Scientist: The surface this binder covers on its target, Ribonuclease VapC, is a patch of helices and adjoining loops, with both hydrophobic and charged side chains.

The target sequence is: MSVLVDTSVWVDHFRRPLPALIQLLRSDNVLTHPLVMLELACGTPPEPRARTLGDLALLRQTRLAMPGEVADWIERERLYGRGCGAVDCSLLASVLLTASTRLWTRDRRLAELAEQFGVHYVPPDLP

The starting design, a 71-residue minibinder, is: MTPEEIVEKFERAAEEEGKDLDRTIELVKAYFAGEADEGERLIHIQGLLRKYADYPAIREAAEEFKREYLS

Backbone model:
């Protein structure tokens, strides 16, 4: 079972290391996505930026739902008009394309949507 | 193996396999200087093993570093 870790979780981890994320990293179960990388690049990842972003880019990726596929999925599932952004929908659609994969997010709306599709990752309570 | 020896092993692997491992060598040095956390080391080394699975010298250096310093 693999986990796509979204931008909000990475930001939390950079502020205070998350034991559940370290555990996923040890088992090589963390996935990334080009849009997560892009959002991190727009922010203030730990210095040196090139090292932090370069290392994160080495993570395995989900399968990538292309914009047309995401748009078709939004129509089929009637996800429009619910306040979900293009990035959020792209990440969730990409998780749904990727076998045995769940989505870890701190965004409540995205988490609820991931739960609706049965792919919400709830981290274990670790010390 | 000493910190200097593992750095040399990565340098030789890079030359032998014709690959640029400058970021890996910087990470290894940062680890020994106490500047890289466990998450950074895990991400990089596991990514390296995946990216260079078909490059024996790089894989050997990465597995040795992982075994000795990331257990």
């Amino acid at each position: 079972m693999s986990v796509l870790v979204d931008t909000s979780v990475w930001v939390d981890h950079f502020r205070r290391p998350l034991p559940a994320l370290i555990q996923l990293l040890r088992s090589d179960n963390v996935l990334t996505h080009p849009l997560v990388m892009l959002e991190l690049a727009c922010g203030t990842p730990p210095e040196p930026r090139a090292r932090t972003l370069g290392d994160l880019a080495l993570l395995r990726q989900t399968r990538l739902a292309m914009p047309g596929e995401v748009a078709d999925w939004i129509e089929r599932e009637r996800l429009y008009g619910r306040g979900c952004g293009a990035v959020d929908c792209s990440l969730l659609a990409s998780v749904l394309l990727t076998a045995s994969t769940r989505l870890w997010t701190r965004d409540r709306r995205l988490a609820e949507l991931a739960e609706q599709f049965g792919v919400h990752y709830v981290p274990p309570d670790l010390p | 193996m000493t910190p200097e020896e593992i750095v040399e092993k990565f340098e030789r692997a890079a030359e032998e396999e014709g690959k640029d491992l400058d970021r890996t060598i910087e990470l290894v040095k940062a680890y020994f200087a106490g500047e890289a956390d466990e998450g950074e080391r895990l991400i990089h080394i596991q990514g390296l093993l995946r990216k260079y699975a078909d490059y024996p010298a790089i894989r050997e250096a990465a597995e040795e570093f992982k075994r000795e310093y990331l257990s």

What kind of evidence do we have for each candidate?

Colleague: The structures and every change in binding are computed predictions, with no measurement to confirm them. Each candidate is compared with the template, meaning the best design so far. Initially that is the starting design, which has no reliable placement on the target.

Scientist: What is the net effect on binding of I43→F, in the binder's third helix?

Colleague: A predicted net loss, so I43 stays. Phenylalanine keeps the position hydrophobic but replaces a branched side chain with a larger, flat ring. Neither version settles into a dependable pose, so contacts cannot explain the difference.

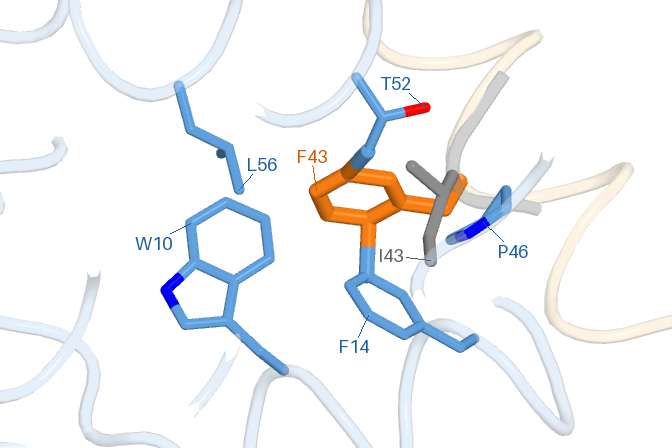
I43→F, with the old binder laid onto the new pose, showing the old side chain in gray, the new one in orange, and target W10, F14, P46, T52 and L56 in blue. Only one of the repeated predictions is pictured each time, with dashes for its possible hydrogen bonds; the description keeps to bonds found in a majority of the models.

Scientist: Suppose we introduce Q46→R in the same helix. What happens?

Colleague: Binding is expected to decrease, and the template stands. A neutral amide becomes a longer, positively charged side chain, but the binder's placement is uncertain before and after, leaving no particular contact to blame.

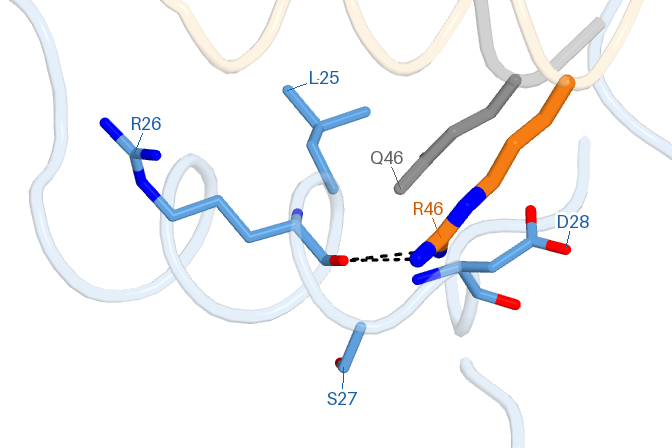
Q46→R beside target L25, R26, S27 and D28.

Scientist: Which way does binding move with E38→Y, also in helix 3?

Colleague: Downward, in the prediction, so E38 remains. The mutation trades a negative charge for an aromatic ring. With neither version reliably docked, the structural cause is unclear.

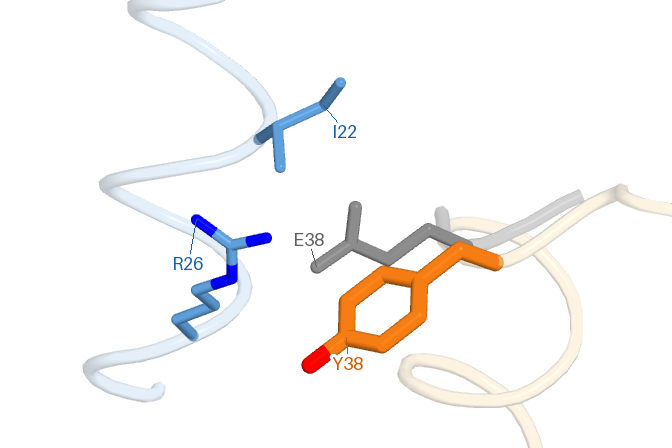
E38→Y with target I22 and R26.

Scientist: What is the net effect of R23→E, in the binder's second helix?

Colleague: Essentially no net effect is predicted, and the template keeps R23. The charge flips from positive to negative, yet the binder still lacks a well-defined position on the target.

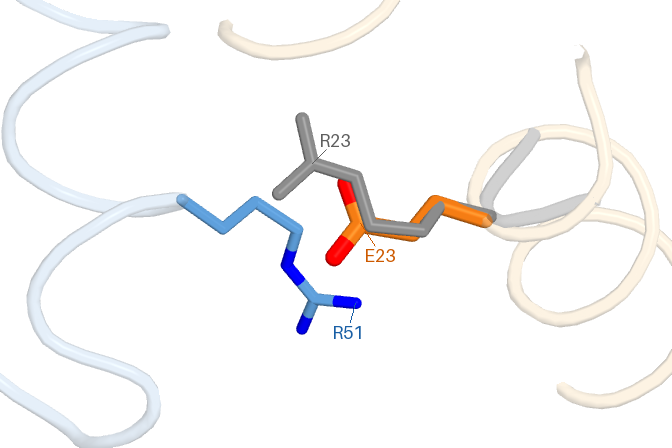
R23→E near target R51, with the old binder laid onto the new pose.

Scientist: And what happens if we introduce R23→D?

Colleague: Predicted binding increases, and this becomes the template. The binder now takes a definite pose, with its D23 against target R51. Removing a positive charge near an arginine plausibly helps, but glutamate does that too without a gain, so aspartate's shorter reach may also matter.

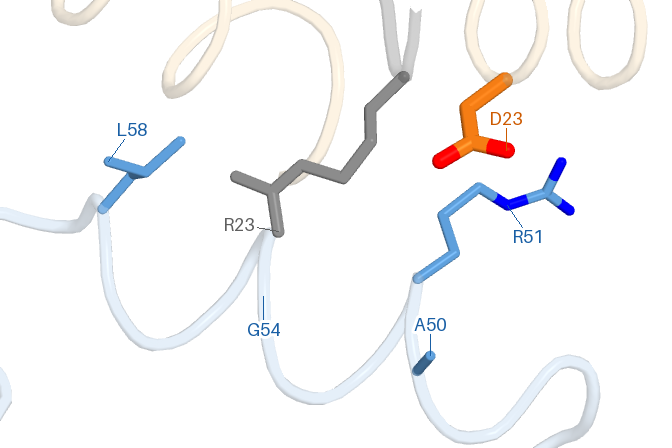
R23→D with target A50, R51, G54 and L58.

Scientist: For H44→S, in helix 3, what is the direction of any change?

Colleague: Downward: modelled binding deteriorates, and H44 stays. The histidine rests against target R51 and D55 and hydrogen-bonds to D55. With serine, the whole pose becomes uncertain. Serine can form hydrogen bonds, but it is probably too short to replace the ring's contacts.

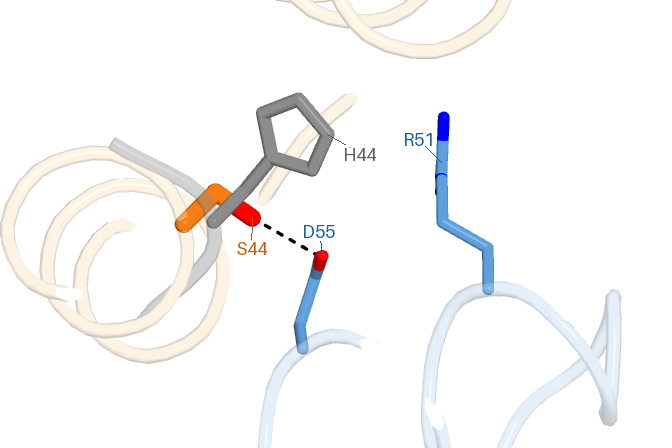
H44→S beside target R51 and D55.

Scientist: What is the net effect of altering the template with R41→A, in that same helix?

Colleague: A computed net gain, and A41 is carried forward. Neither arginine nor alanine makes a persistent target contact here. Elsewhere, target R51 loses both its contact with binder D23 and its salt bridge with binder E40, so the contacts do not explain the gain. Alanine's preference for helices might contribute.

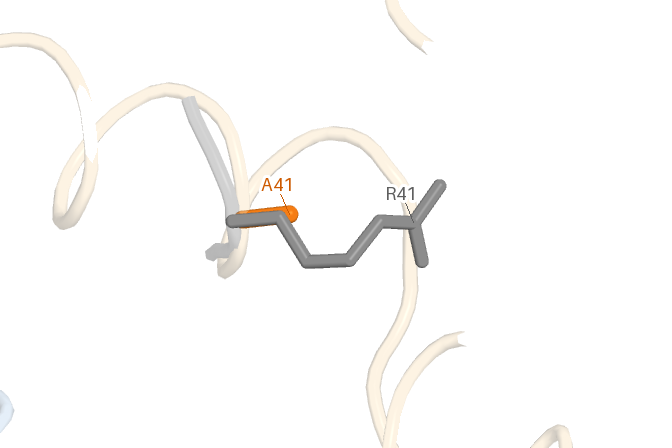
R41→A, with no target residue close enough to be drawn.

Scientist: What happens with L70→H, in the loop at the binder's end?

Colleague: Binding is predicted to decrease, so L70 stays. Its backbone hydrogen-bonds to target R26, whereas histidine holds no lasting contact. Binder Q46 also loses touch with target D28. Since the lost bond involves the backbone, the leucine side chain may act indirectly by positioning the loop.

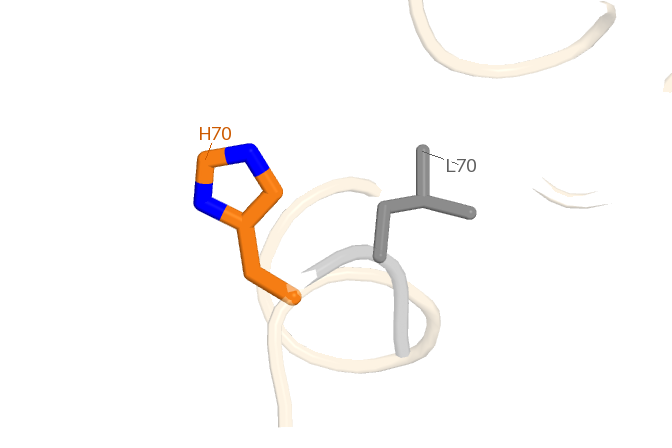
L70→H, with no target residue within drawing distance.

Scientist: Which direction does I43→N take us, back in helix 3?

Colleague: Steeply downward in predicted binding, and I43 is retained. In this template the isoleucine nestles among target W10, L25, D55 and L56. With asparagine, the binder has no dependable placement. That patch is largely hydrophobic, and burying a polar amide there would probably cost hydrogen bonds to water without adequately replacing them.

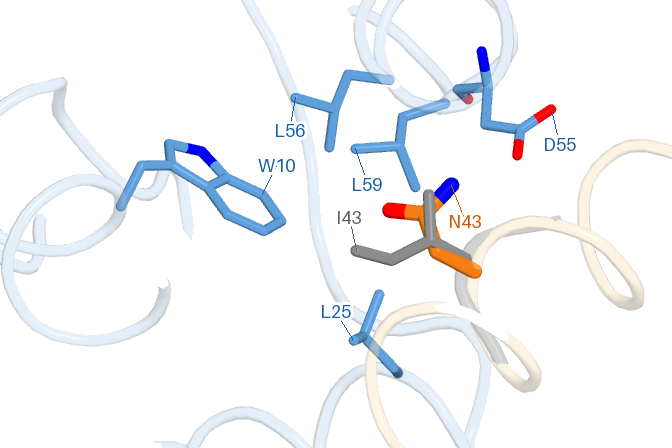
I43→N among target W10, L25, D55, L56 and L59.

Scientist: What is the net effect of R50→A, farther along that helix?

Colleague: A net loss is predicted, so R50 stays. The arginine forms a salt bridge with target D28, hydrogen-bonds to the backbone of target L58, and lies against target R60 despite their like charges. Alanine only grazes L58. Any relief from repulsion seems too small to pay for the lost interactions.

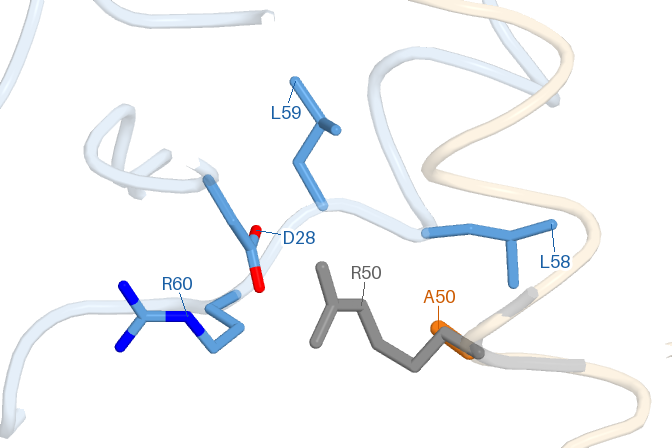
R50→A with target D28, L58, L59 and R60.

Scientist: If we introduce L42→H in helix 3, what happens to binding?

Colleague: It decreases in the model, and the template keeps L42. Leucine contacts target L25 and R26, while histidine contacts target I22 and R26. The salt bridge from binder E38 to target R26 also disappears. The more polar ring likely sacrifices a good leucine-to-leucine fit and disturbs the neighboring charge pair.

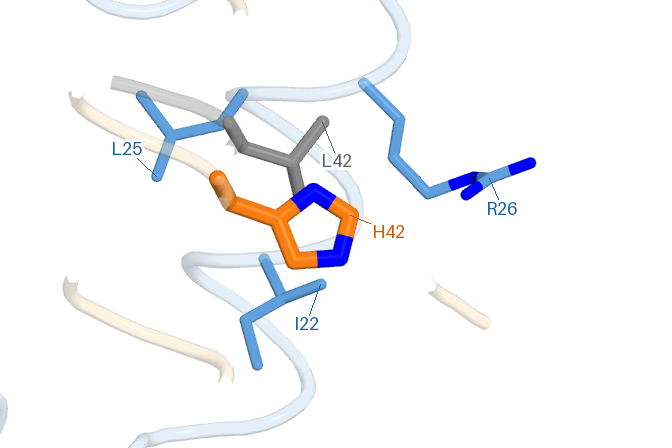
L42→H beside target I22, L25 and R26.

Scientist: For K51→M, in the same helix, which way does binding go?

Colleague: Downward, as computed, so K51 remains. Lysine only brushes target L58, and methionine sits more fully against it. That hydrophobic pairing looks reasonable, so the contacts do not account for the loss.

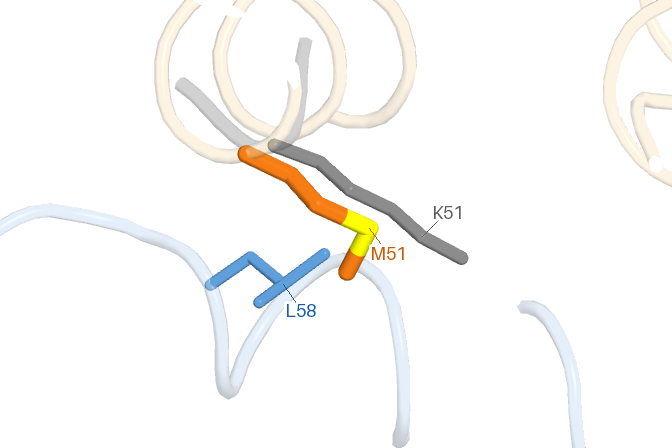
K51→M next to target L58.

Scientist: What is the net effect of Q46→K?

Colleague: A predicted net loss, leaving the template unchanged. Glutamine hydrogen-bonds to the backbone of target L25 and touches target D28. Lysine keeps both interactions and adds packing against L25, but binder R50 loses its salt bridge with D28. The new positive charge may compete with R50 around that carboxylate.

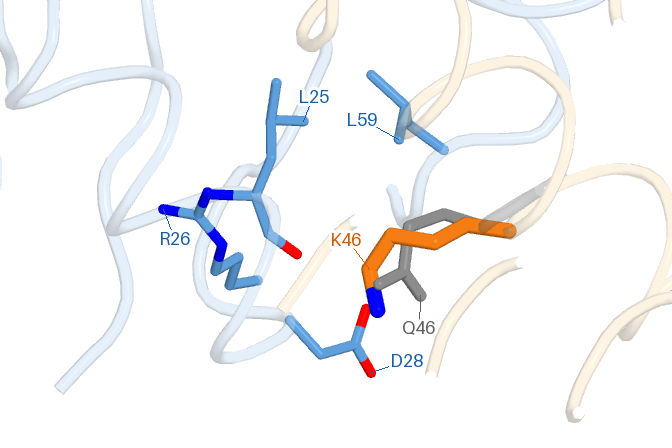
Q46→K with target L25, R26, D28 and L59.

Scientist: Suppose we introduce L27→W in helix 2. What happens?

Colleague: Expected binding decreases, so L27 stays. Both side chains lean against target R51, and the much larger tryptophan finds no additional partner. Its bulk may be awkward here, though the contacts show no clear cause.

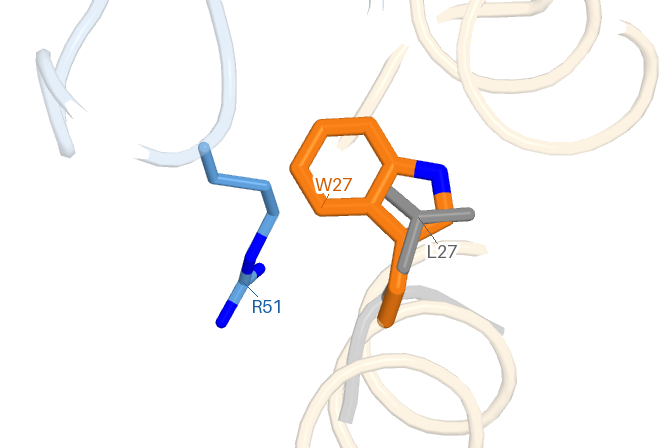
L27→W beside target R51.

Scientist: What direction does binding take with K51→N?

Colleague: Downward, by prediction, and K51 is kept. Like methionine, asparagine turns a glancing contact with target L58 into a fuller one without benefit. Both replacements remove the positive charge, which suggests that it matters, although no salt bridge appears for this lysine.

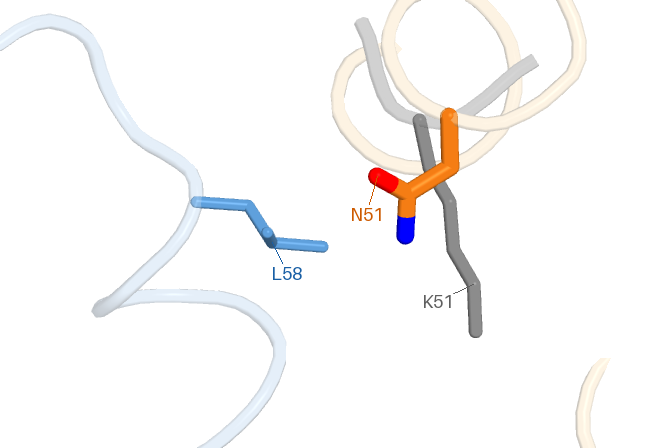
K51→N next to target L58.

Scientist: What is the net effect of altering the template with Q46→N?

Colleague: A large net gain in predicted binding, making this the new template. Asparagine is one methylene shorter than glutamine. It preserves the hydrogen bond to the backbone of target L25 and drops the contact with target D28. A compact amide may make that bond with less crowding, which would fit the poorer results for the longer lysine and, in the starting design, arginine.

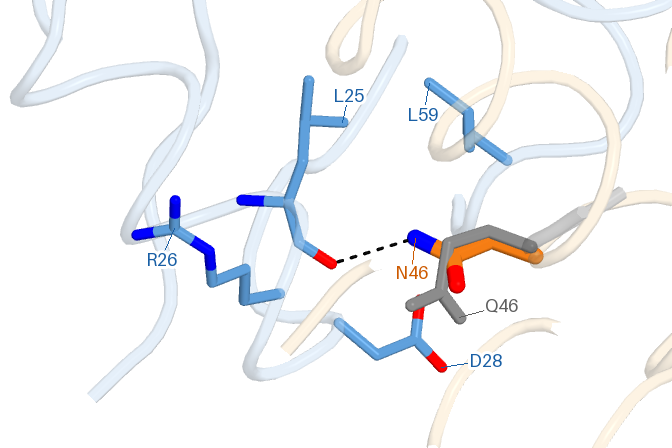
Q46→N with target L25, R26, D28 and L59.

Scientist: What happens if we introduce R50→W?

Colleague: Modelled binding decreases sharply, so R50 stays. Tryptophan still lies against target R60, but loses the salt bridge with target D28 and the hydrogen bond to the backbone of target L58. A new contact between binder K66 and target R26 does not compensate. Taken with alanine, this suggests the position needs arginine's long reach and polar tip, which bulk cannot replace.

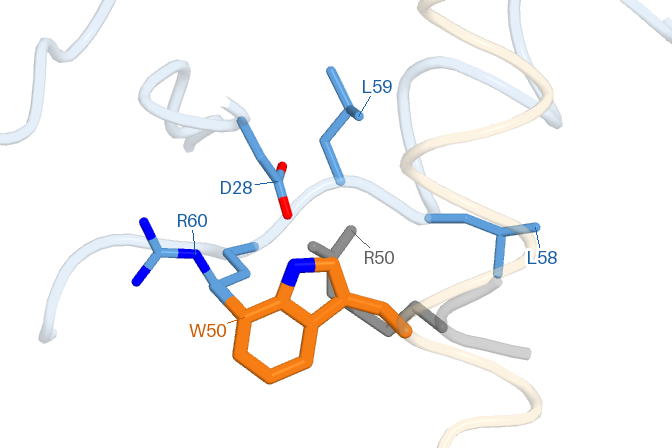
R50→W with target D28, L58, L59 and R60.

Scientist: For G47→A, in helix 3, what is the direction of any change?

Colleague: Upward: predicted binding improves, and A47 joins the template. Glycine scarcely reaches target L58, whereas alanine fits against target D55 and L58. The added methyl probably fills a small gap and may steady the helix. Binder R50 loses its salt bridge with target D28, so a candidate can improve without that pairing.

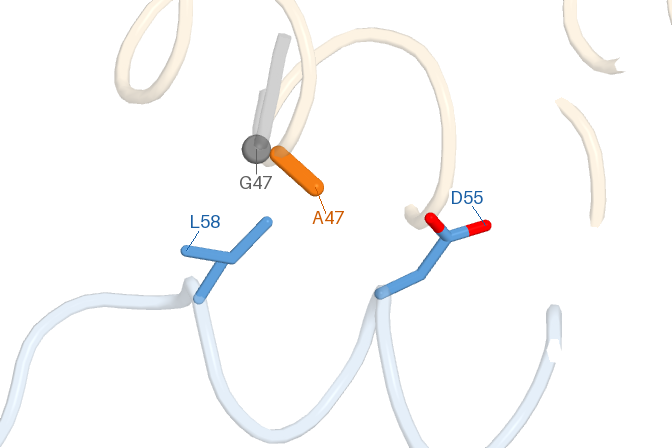
G47→A beside target D55 and L58.

Scientist: Which design is best overall?

Colleague: The one carrying R23→D/R41→A/Q46→N/G47→A. It is predicted to bind far better than the start, and its interface is modelled with confidence.

Its sequence is: MTPEEIVEKFERAAEEEGKDLDDTIELVKAYFAGEADEGEALIHINALLRKYADYPAIREAAEEFKREYLS

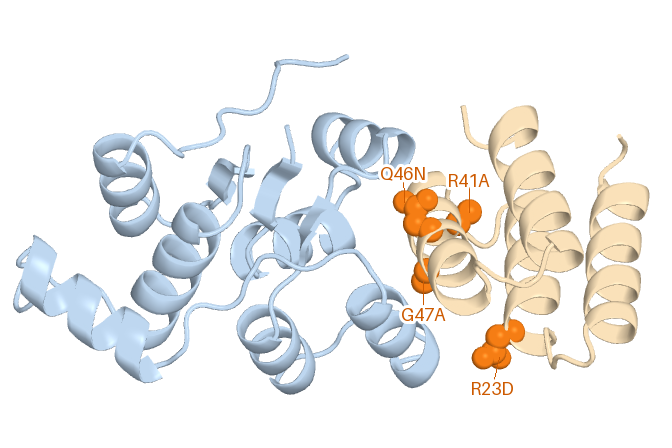
The whole final complex, with the target pale blue, the binder pale orange, and side chains that differ from the start as orange spheres.

Scientist: So what does this target want from a binder?

Colleague: The predictions favor an interface carried by helix 3, with aliphatic side chains at its center. Binder I43 meets target W10, L25, D55 and L56, binder L42 meets target L25 and R26, and the small A47 fits against target D55 and L58.

Around that center, they favor polar groups of suitable length. Binder H44 hydrogen-bonds to target D55, while the short N46 and long R50 bond to the target backbone at L25 and L58, respectively. Target R26 takes a salt bridge from binder E38 and a backbone hydrogen bond from binder K66. From helix 2, the short, acidic D23 and aliphatic L27 rest against target R51. Alanine at binder position 41, lysine at 51 and leucine at 70 are also preferred, for less clear reasons.

The predictions argue most strongly against asparagine at binder position 43 and tryptophan at 50. They also disfavor long, positive side chains at 46, trimming H44 or R50, and the ring-bearing replacements tried at 27, 38, 42 and 43. Extra contact alone, as position 51 shows, does not ensure better predicted binding.